The target is a thioredoxin-dependent peroxiredoxin from Betaproteobacteria, one of a family of enzymes that break down peroxides; the sequence shown may be a single domain of it.

Target sequence: MTRRILARLAAFGLASIGLSPALAALDIGDPVPKFTATAALGGKAFTYSLADALAKGPVVVYFFPAAGTTDCNIEAHAFAEAMEQFEAVGASVIGVSADDIETLKDFSVKQCQSKFPVAADRSKVVIEGFDAVMQTRPDFANRLSYVVAPNGTVAYYYQNLNPDKHVERMLNALKALPKQTAQR

What does the site offer a binder? There is a nonpolar patch around Pro65, Met134 and Phe140, with Thr69 and Thr70 beside it. A strand carries three tyrosines in a row, Tyr156 to Tyr158. Charges are scattered around these: negative at Asp27, Asp71 and Asp99, positive at Arg137, Arg143 and Arg169.

The binder is a 63-residue minibinder with three helices, and its starting sequence is the first baseline.

Starting binder: QLPGMSPAEEFELFERTLKRIVAEHGISPNNQVAVLRFMAGLPVDLDDDDDDTPEARARRRRQ

Backbone model:
């Protein structure tokens, strides 16, 4: 009985917080979890550190539901084609999903074009820490992109299940960052 | 995880099913706020933007 009451309150709490429910996502200025994770780049696994990446510049952390789906392939391809633009503004990109590392090794070559890493978050600890669980299907990450400033806080976010505008929105947000965060 | 289905296959099946259901109610499957409100039995703003951004959230908090 108590567990069913708590489960119903949790579901109702998501719907009734603020009387106009918003999707989960960290807000502008919130600190992000500075995670480490097994990631794939060019078909090779390695340990990714968000803290190390932030020491070099702002980071786009983007979440995607499942590697190998049509929309995830479109999105990864778009990020790969834009990597020179991200690098031109001092940014790096990390994709994150709940896929296993062997799936992401293949994805990193075929769809990410070996241009940026993708992290395997099977336990969803990273996904949960960024409020990036797809609430309609909690086994999957949401399609949600963040710009993380070098100080480890959210500078911008964009959520849409349509893959088409994530790159554009991330680049626009990066260009709006204060120059001292981009230059140092 | 469904037996005999990859995560990619599970997600594609979910997307097809979601698109069919919400289209019957005039709801964009890309507007996750609207989809969540529909599933919770809450009022859905059919004119709301599919995008979820800091600007969109600020607008929703005032409503």
């Amino acid at each position: 009985m108590t567990r069913r009451i708590l489960a119903r309150l949790a579901a109702f709490g998501l719907a009734s917080i603020g009387l106009s429910p918003a999707l989960a996502a960290l807000d502008i200025g919130d600190p992000v979890p500075k995670f480490t994770a097994t990631a794939a780049l060019g078909g090779k696994a390695f340990t990714y550190s968000l803290a190390d990446a932030l020491a070099k510049g702002p980071v786009v952390v983007y979440f995607f539901p499942a590697a190998g789906t049509t929309d995830c392939n479109i999105e990864a391809h778009a990020f790969a084609e834009a990597m020179e633009q991200f690098e031109a503004v001092g940014a790096s990109v990390i994709g994150v999903s709940a896929d296993d590392i062997e799936t992401l090794k293949d994805f990193s070559v075929k769809q990410c074009q070996s241009k940026f890493p993708v992290a395997a978050d099977r336990s969803k600890v990273v996904i949960e820490g960024f409020d990036a669980v797809m609430q309609t299907r909690p086994d999957f990450a949401n399609r949600l992109s963040y710009v993380v400033a070098p100080n480890g806080t959210v500078a911008y976010y964009y959520q849409n299940l349509n893959p088409d505008k994530h790159v554009e929105r991330m680049l626009n947000a990066l260009k709006a960052l204060p120059k001292q965060t981009a230059q140092r | 995880q469904l037996p005999g289905m990859s995560p990619a296959e599970e997600f594609e099946l979910f997307e097809r099913t979601l698109k069919r259901i919400v289209a019957e109610h005039g709801i964009s499957p890309n507007n996750q706020v609207a989809v969540l409100r529909f599933m919770a039995g809450l009022p859905v703003d059919l004119d709301d933007d599919d995008d979820d951004t800091p600007e969109a959230r600020a607008r929703r908090r005032r409503q």

In the starting pose, the binder's helix 1 lays phenylalanine 11 on the nonpolar patch. Helix 3 sets proline 54 against Ile28, Tyr156 and Tyr157, and points arginines 57 and 61 at Asp27. Every pose and every binding outcome here is computed by a model; none has been measured in the laboratory.

## Positions 32, 33 and 37

What happens if helix 2 takes three substitutions at once: glutamine 32 to tryptophan, valine 33 to phenylalanine and arginine 37 to serine? The variant is a far poorer predicted binder, and the baseline stays. Before the change, glutamine 32 hydrogen-bonds to the target's Asn142, valine 33 packs on Leu23 and arginine 37 packs on Pro21. Afterwards the model finds no pose it can trust, so the new contacts can't be read. Two larger aromatic side chains may simply not fit here, but the three changes can't be separated.

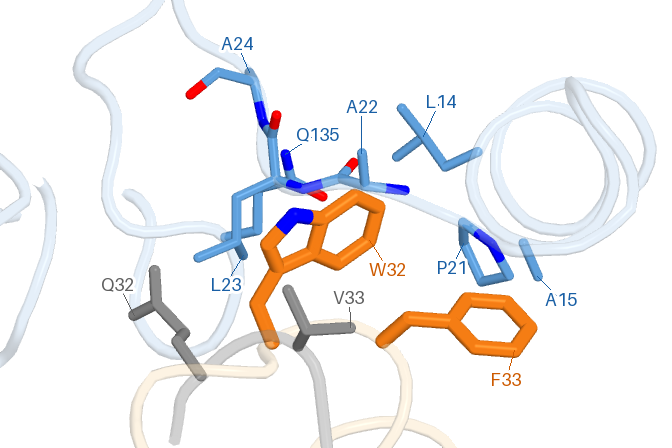
Glutamine 32 to tryptophan and valine 33 to phenylalanine, laid onto the earlier pose, with old side chains gray, new ones orange and target residues blue, among them Pro21, Leu23 and Gln135. Throughout, dashed lines are the polar contacts of just the one model drawn; the text follows the consensus of the predictions, so the two can differ.

## Positions 12 and 14

Can helix 1 trade glutamate 12 to tryptophan and phenylalanine 14 to serine? Predicted binding is sharply reduced, and the baseline is kept. The glutamate hydrogen-bonds to Thr70, both side chain and backbone, and packs on Thr69, while the phenylalanine lies on Thr136 and Arg137. Again no reliable pose emerges. One likely reason is that the pair swaps polar for nonpolar at one position and does the reverse at the other, though which matters more is unknown.

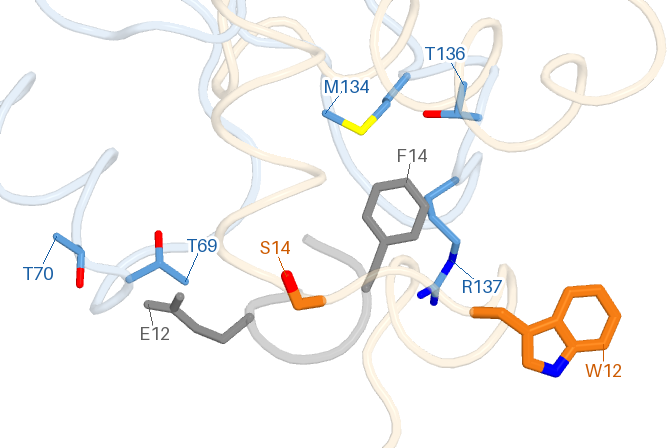
Glutamate 12 to tryptophan and phenylalanine 14 to serine, laid onto the earlier pose, near the target's Thr69, Thr70, Met134, Thr136 and Arg137.

## Position 53

What does one negative charge do in the loop before helix 3, with threonine 53 to aspartate? This variant is a better predicted binder and becomes the new baseline. Threonine 53 packs on the target's Tyr158; aspartate 53 forms a salt bridge with Arg169 instead. Opposite charges meeting is the probable benefit. It comes even though glutamate 55 loses its hydrogen bond to Tyr156.

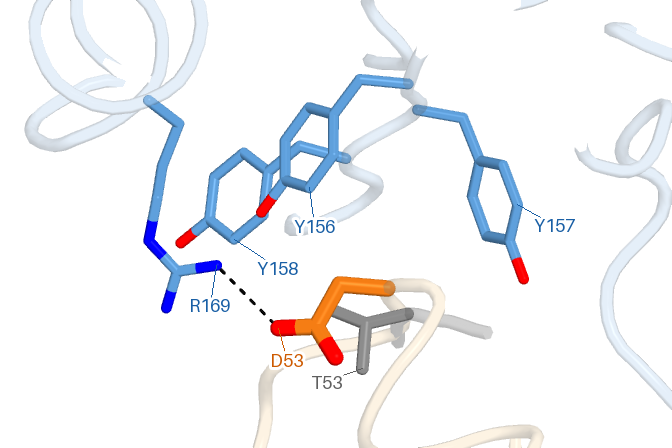
Threonine 53 to aspartate, beside the target's Tyr156, Tyr157, Tyr158 and Arg169.

## Positions 7, 22 and 51

Now three substitutions arrive together: proline 7 to arginine and valine 22 to glutamate in helix 1, and aspartate 51 to glycine in the loop. Do they help? Predicted affinity rises, and all three carry forward. Proline 7 makes only slight contact with the target, whereas arginine 7 packs on Ala98 and Phe140 and forms a salt bridge with Asp99. Position 22 touches nothing before or after. Aspartate 51 gives up its salt bridge with Arg169 and its hydrogen bonds to Tyr158 and Asn160, leaving aspartate 53 to pair with that arginine. Arginine 7 looks like the obvious gain, but nothing here isolates it.

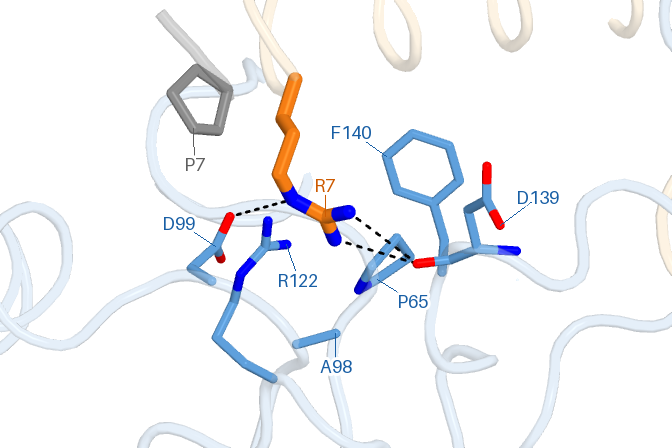
Proline 7 to arginine, with the target's Pro65, Ala98, Asp99, Arg122, Asp139 and Phe140.

## Position 23

Does a charge matter where the helix faces away from the target, as in alanine 23 to glutamate? Predicted binding is unchanged, so the baseline stands. Neither side chain has a steady contact with the target, so the new charge probably has nothing to pair with.

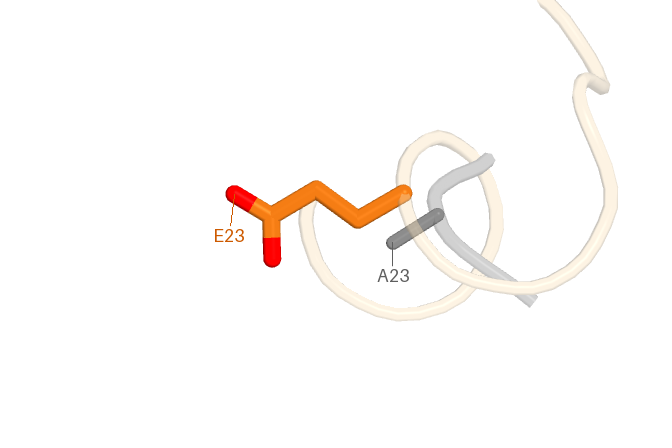
Alanine 23 to glutamate, with no target residue close enough to draw.

## Position 15

What if a charge is reversed inside the interface, with glutamate 15 to lysine? The variant is predicted to bind about as well as the baseline, which is retained. Glutamate 15 forms a salt bridge with the target's Arg143 but sits near Asp71, a like charge. Lysine 15 pairs with Asp71 and gives up Arg143. One salt bridge seems to stand in for the other.

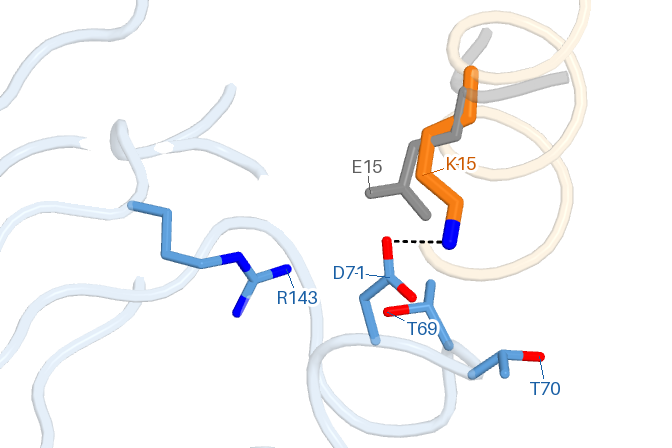
Glutamate 15 to lysine, among the target's Thr69, Thr70, Asp71 and Arg143.

## Positions 38 and 54

Can helix 2 take phenylalanine 38 to lysine while helix 3 takes proline 54 to aspartate? Together they are computed to be unfavorable, and the baseline holds. Position 38 has no steady target contact either way. Proline 54 packs on Ile28, Tyr156 and Tyr157; aspartate 54 abandons them for a salt bridge with Arg169, and the whole pose shifts. Losing a nonpolar contact with the tyrosines is a plausible cause, but the pairing leaves some doubt.

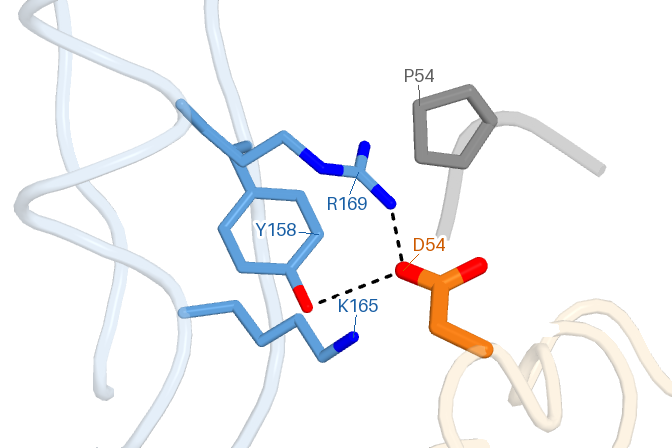
Proline 54 to aspartate, with the old binder laid onto the new pose, near the target's Tyr158, Lys165 and Arg169.

## Positions 10, 20 and 25

How much does helix 1 notice glutamate 10 to aspartate, arginine 20 to tyrosine and histidine 25 to glutamine? Predicted binding is unchanged, and none is carried forward. Aspartate 10 keeps both the salt bridge with the target's Arg137 and the packing on Phe140, as fits an acid replaced by a shorter acid. Positions 20 and 25 reach no target residue before or after.

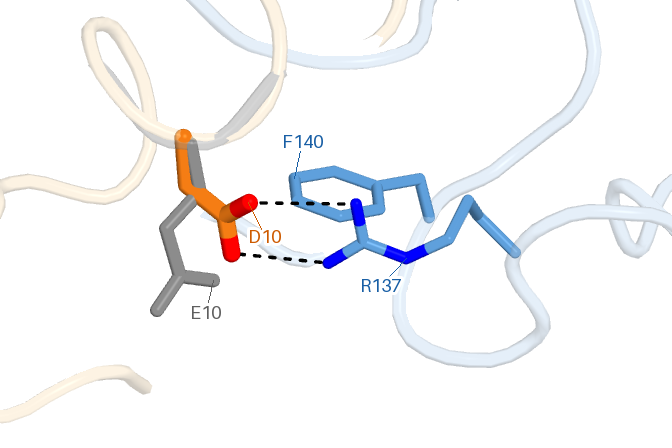
Glutamate 10 to aspartate, beside the target's Arg137 and Phe140.

## Position 7, alone

What if only arginine 7 to proline is made, undoing one earlier step? Predicted affinity neither rises nor falls, and arginine stays in the baseline. The salt bridge with Asp99 and the packing on Ala98 and Phe140 shrink to slight contact, yet little is lost. Perhaps a charge pair at this edge adds little overall. The earlier three-part gain therefore can't simply be credited to arginine 7.

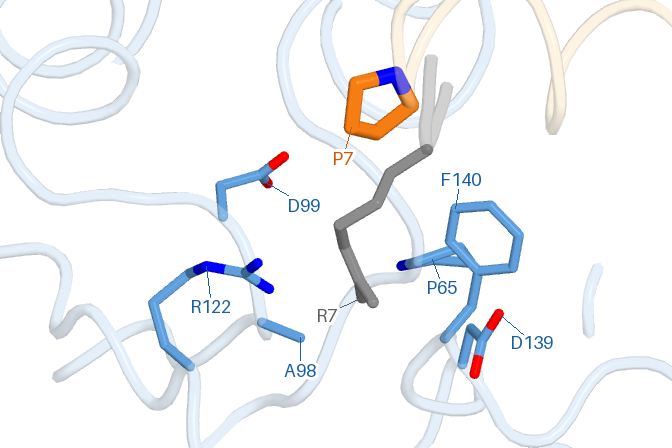
Arginine 7 to proline, near the target's Pro65, Ala98, Asp99 and Phe140.

## Positions 7, 32 and 53

And if arginine 7 to proline is joined by glutamine 32 to serine and aspartate 53 to threonine? This is a poorer predicted binder, so the baseline remains. Glutamine 32 packs on Gln135 and Thr136 and hydrogen-bonds to their backbone; the smaller serine only grazes them. Threonine 53 returns to Tyr158 and loses the salt bridge with Arg169. Since proline 7 alone costs nothing, the loss probably comes from position 32, position 53 or both.

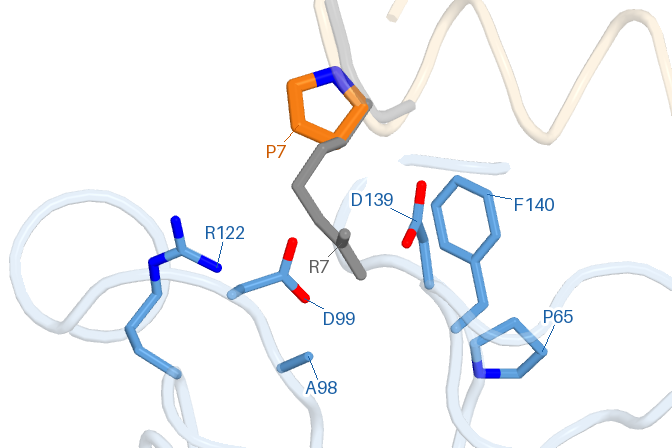
Arginine 7 to proline in the three-part variant, with the target's Asp99, Asp139 and Phe140 among the residues drawn.

## Positions 7 and 39

Does arginine 7 to proline fare differently beside methionine 39 to leucine in helix 2? The pair leaves predicted binding where it was, and the baseline does not move. Proline 7 again loses the arginine's contacts. Position 39 has no steady target contact in either form, and one nonpolar side chain replaces another.

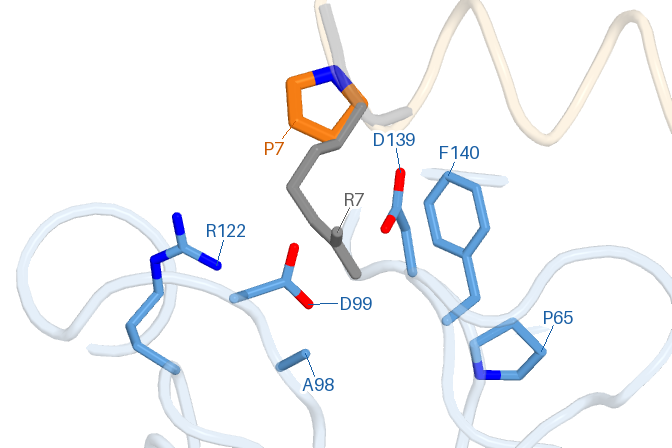
Arginine 7 to proline in the variant that also changes position 39, near the target's Ala98, Asp99 and Phe140.

## Positions 22 and 53

What follows from glutamate 22 to phenylalanine in helix 1 with aspartate 53 to serine in the loop? Predicted affinity falls steeply, and the baseline is kept. Serine 53 has no charge to offer Arg169. Aspartate 50 now pairs with that arginine, but this doesn't rescue the variant. Asparagine 30 also loses its hydrogen bonds to Gln159 and Asn160. The lost charge at 53 is a likely contributor; position 22 touches no target residue, so its share is unclear.

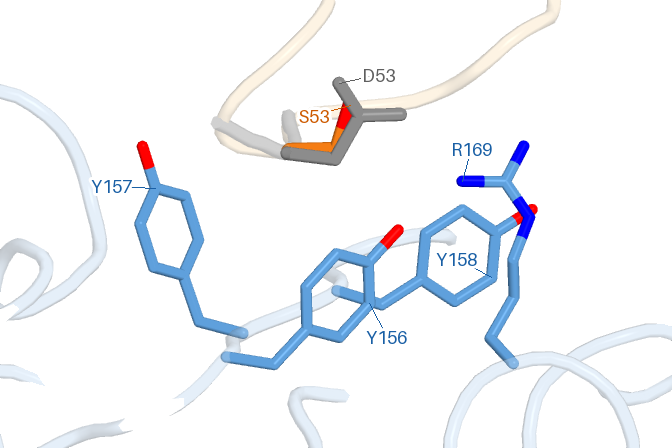
Aspartate 53 to serine, beside the target's Tyr156, Tyr157, Tyr158 and Arg169.

## Position 21

Is isoleucine 21 to methionine, in helix 1, felt at the interface? The variant matches the baseline in predicted binding, and isoleucine stays. Neither side chain makes a steady contact with the target, and both are nonpolar, so there is little reason to expect a difference.

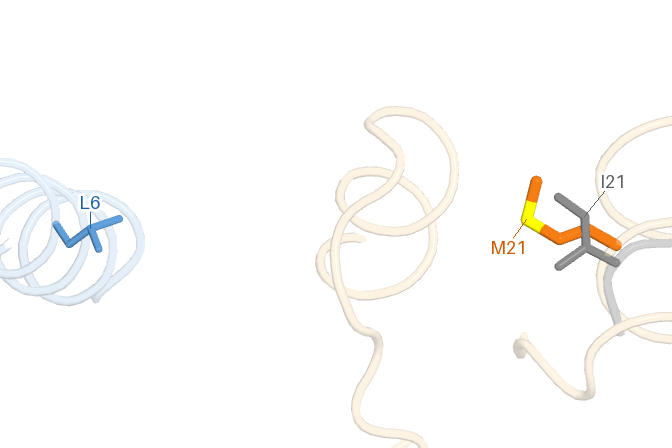
Isoleucine 21 to methionine, with the target's Leu6 drawn.

## Positions 7 and 11

Must the nonpolar patch have an aromatic partner? Test phenylalanine 11 to methionine, together with arginine 7 to glutamine. Predicted binding is unchanged, and the baseline stays. Methionine 11 still packs on Pro65, Ala66, Thr69, Met134 and Phe140, all the residues phenylalanine touches. Glutamine 7 keeps Phe140 but loses the salt bridge with Asp99. A large nonpolar side chain seems to be enough at position 11.

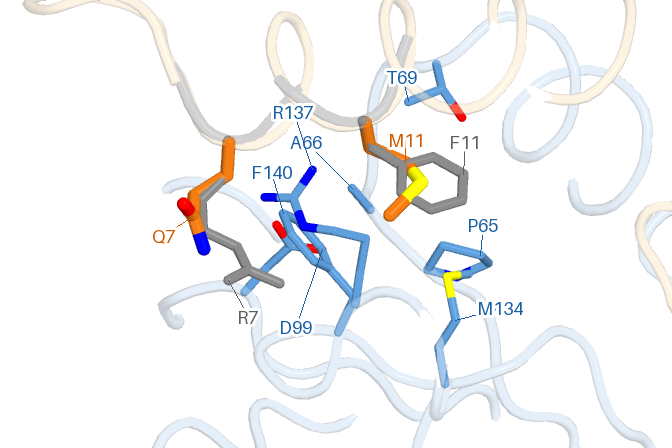
Phenylalanine 11 to methionine and arginine 7 to glutamine, near the target's Pro65, Asp99, Met134 and Phe140.

## Position 8

Would filling more space help, with alanine 8 to methionine in helix 1? It is computed to be neither favorable nor unfavorable, and alanine remains. The small alanine only brushes the loop from Ala66 to Thr69, while methionine packs on Gly68 and Thr69. The contacts don't show why this extra packing brings no gain.

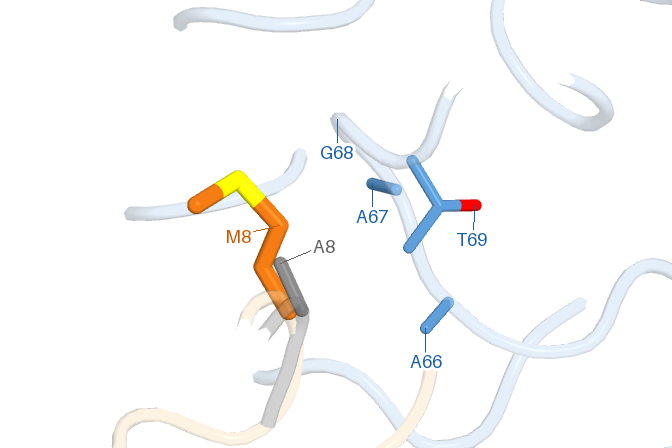
Alanine 8 to methionine, against the target's Ala66, Ala67, Gly68 and Thr69.

## Position 38, alone

What does phenylalanine 38 to arginine do by itself? Predicted binding holds level, and the baseline is unaltered. Position 38 still has no steady target contact, although glutamate 15 loses its salt bridge with Arg143. Because a positive charge is tolerated here, the earlier loss with lysine 38 and aspartate 54 points more toward position 54, without proving it.

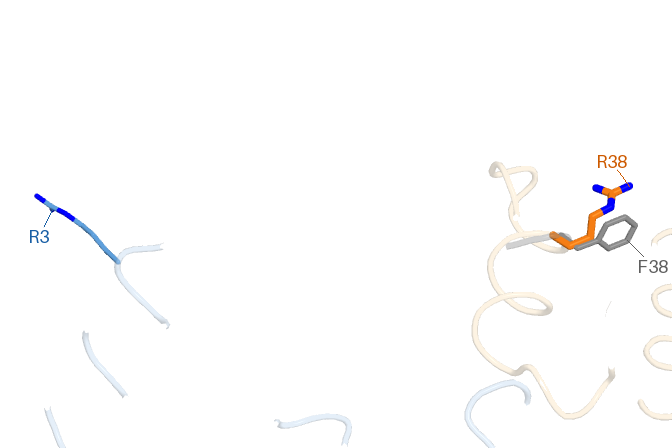
Phenylalanine 38 to arginine, with the target's Arg3 drawn.

## Positions 45 and 49

Last, can loop residues that never touch the target matter, as with aspartate 45 to proline and aspartate 49 to isoleucine? Predicted binding is improved, and both substitutions join the baseline. No new contact explains it. Removing two negative charges from a loop crowded with them may ease repulsion, but that is only a guess, and the two can't be separated.

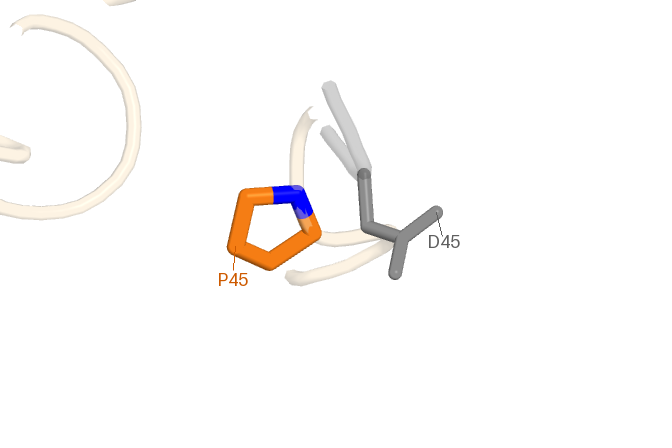
Aspartate 45 to proline, with no target residue close enough to draw.

This last variant is the best design overall, a far better predicted binder than the start.

Final binder: QLPGMSRAEEFELFERTLKRIEAEHGISPNNQVAVLRFMAGLPVPLDDIDGDDPEARARRRRQ

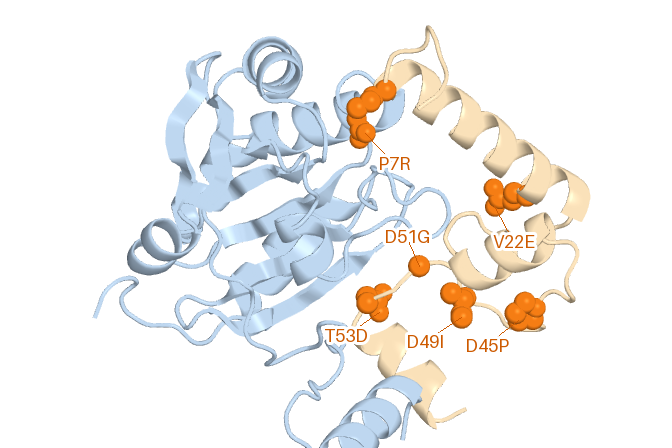
The whole final complex, with the target pale blue, the binder pale orange and the side chains that differ from the start shown as orange spheres.

## What this target wants from a binder

Which positions carry the predicted interface? Position 11 needs a large nonpolar side chain for the patch of Pro65, Met134 and Phe140; phenylalanine and methionine both serve. Position 53 favors an acid facing Arg169: aspartate helps when added alone, and both variants that remove it do worse, though other changes came with them. Proline 54 suits Ile28 and the tyrosines, and aspartate there is probably a poor choice.

Position 10 accepts either acid opposite Arg137. Position 15 accepts either charge, since Arg143 and Asp71 are both near. Position 7 is forgiving: arginine, proline and glutamine come out alike.

What should be avoided? The predictions disfavor large aromatics at 32 and 33 combined with serine at 37, and tryptophan at 12 combined with serine at 14, although no single culprit is known. Serine at 32 is also suspect. Arginines 57 and 61, facing Asp27, and asparagine 30, facing Gln159 and Asn160, are never varied, so keeping them is the cautious choice.

Away from the interface, most substitutions change little, yet the loop at 45 and 49 shows that residues without contacts can still shift the prediction.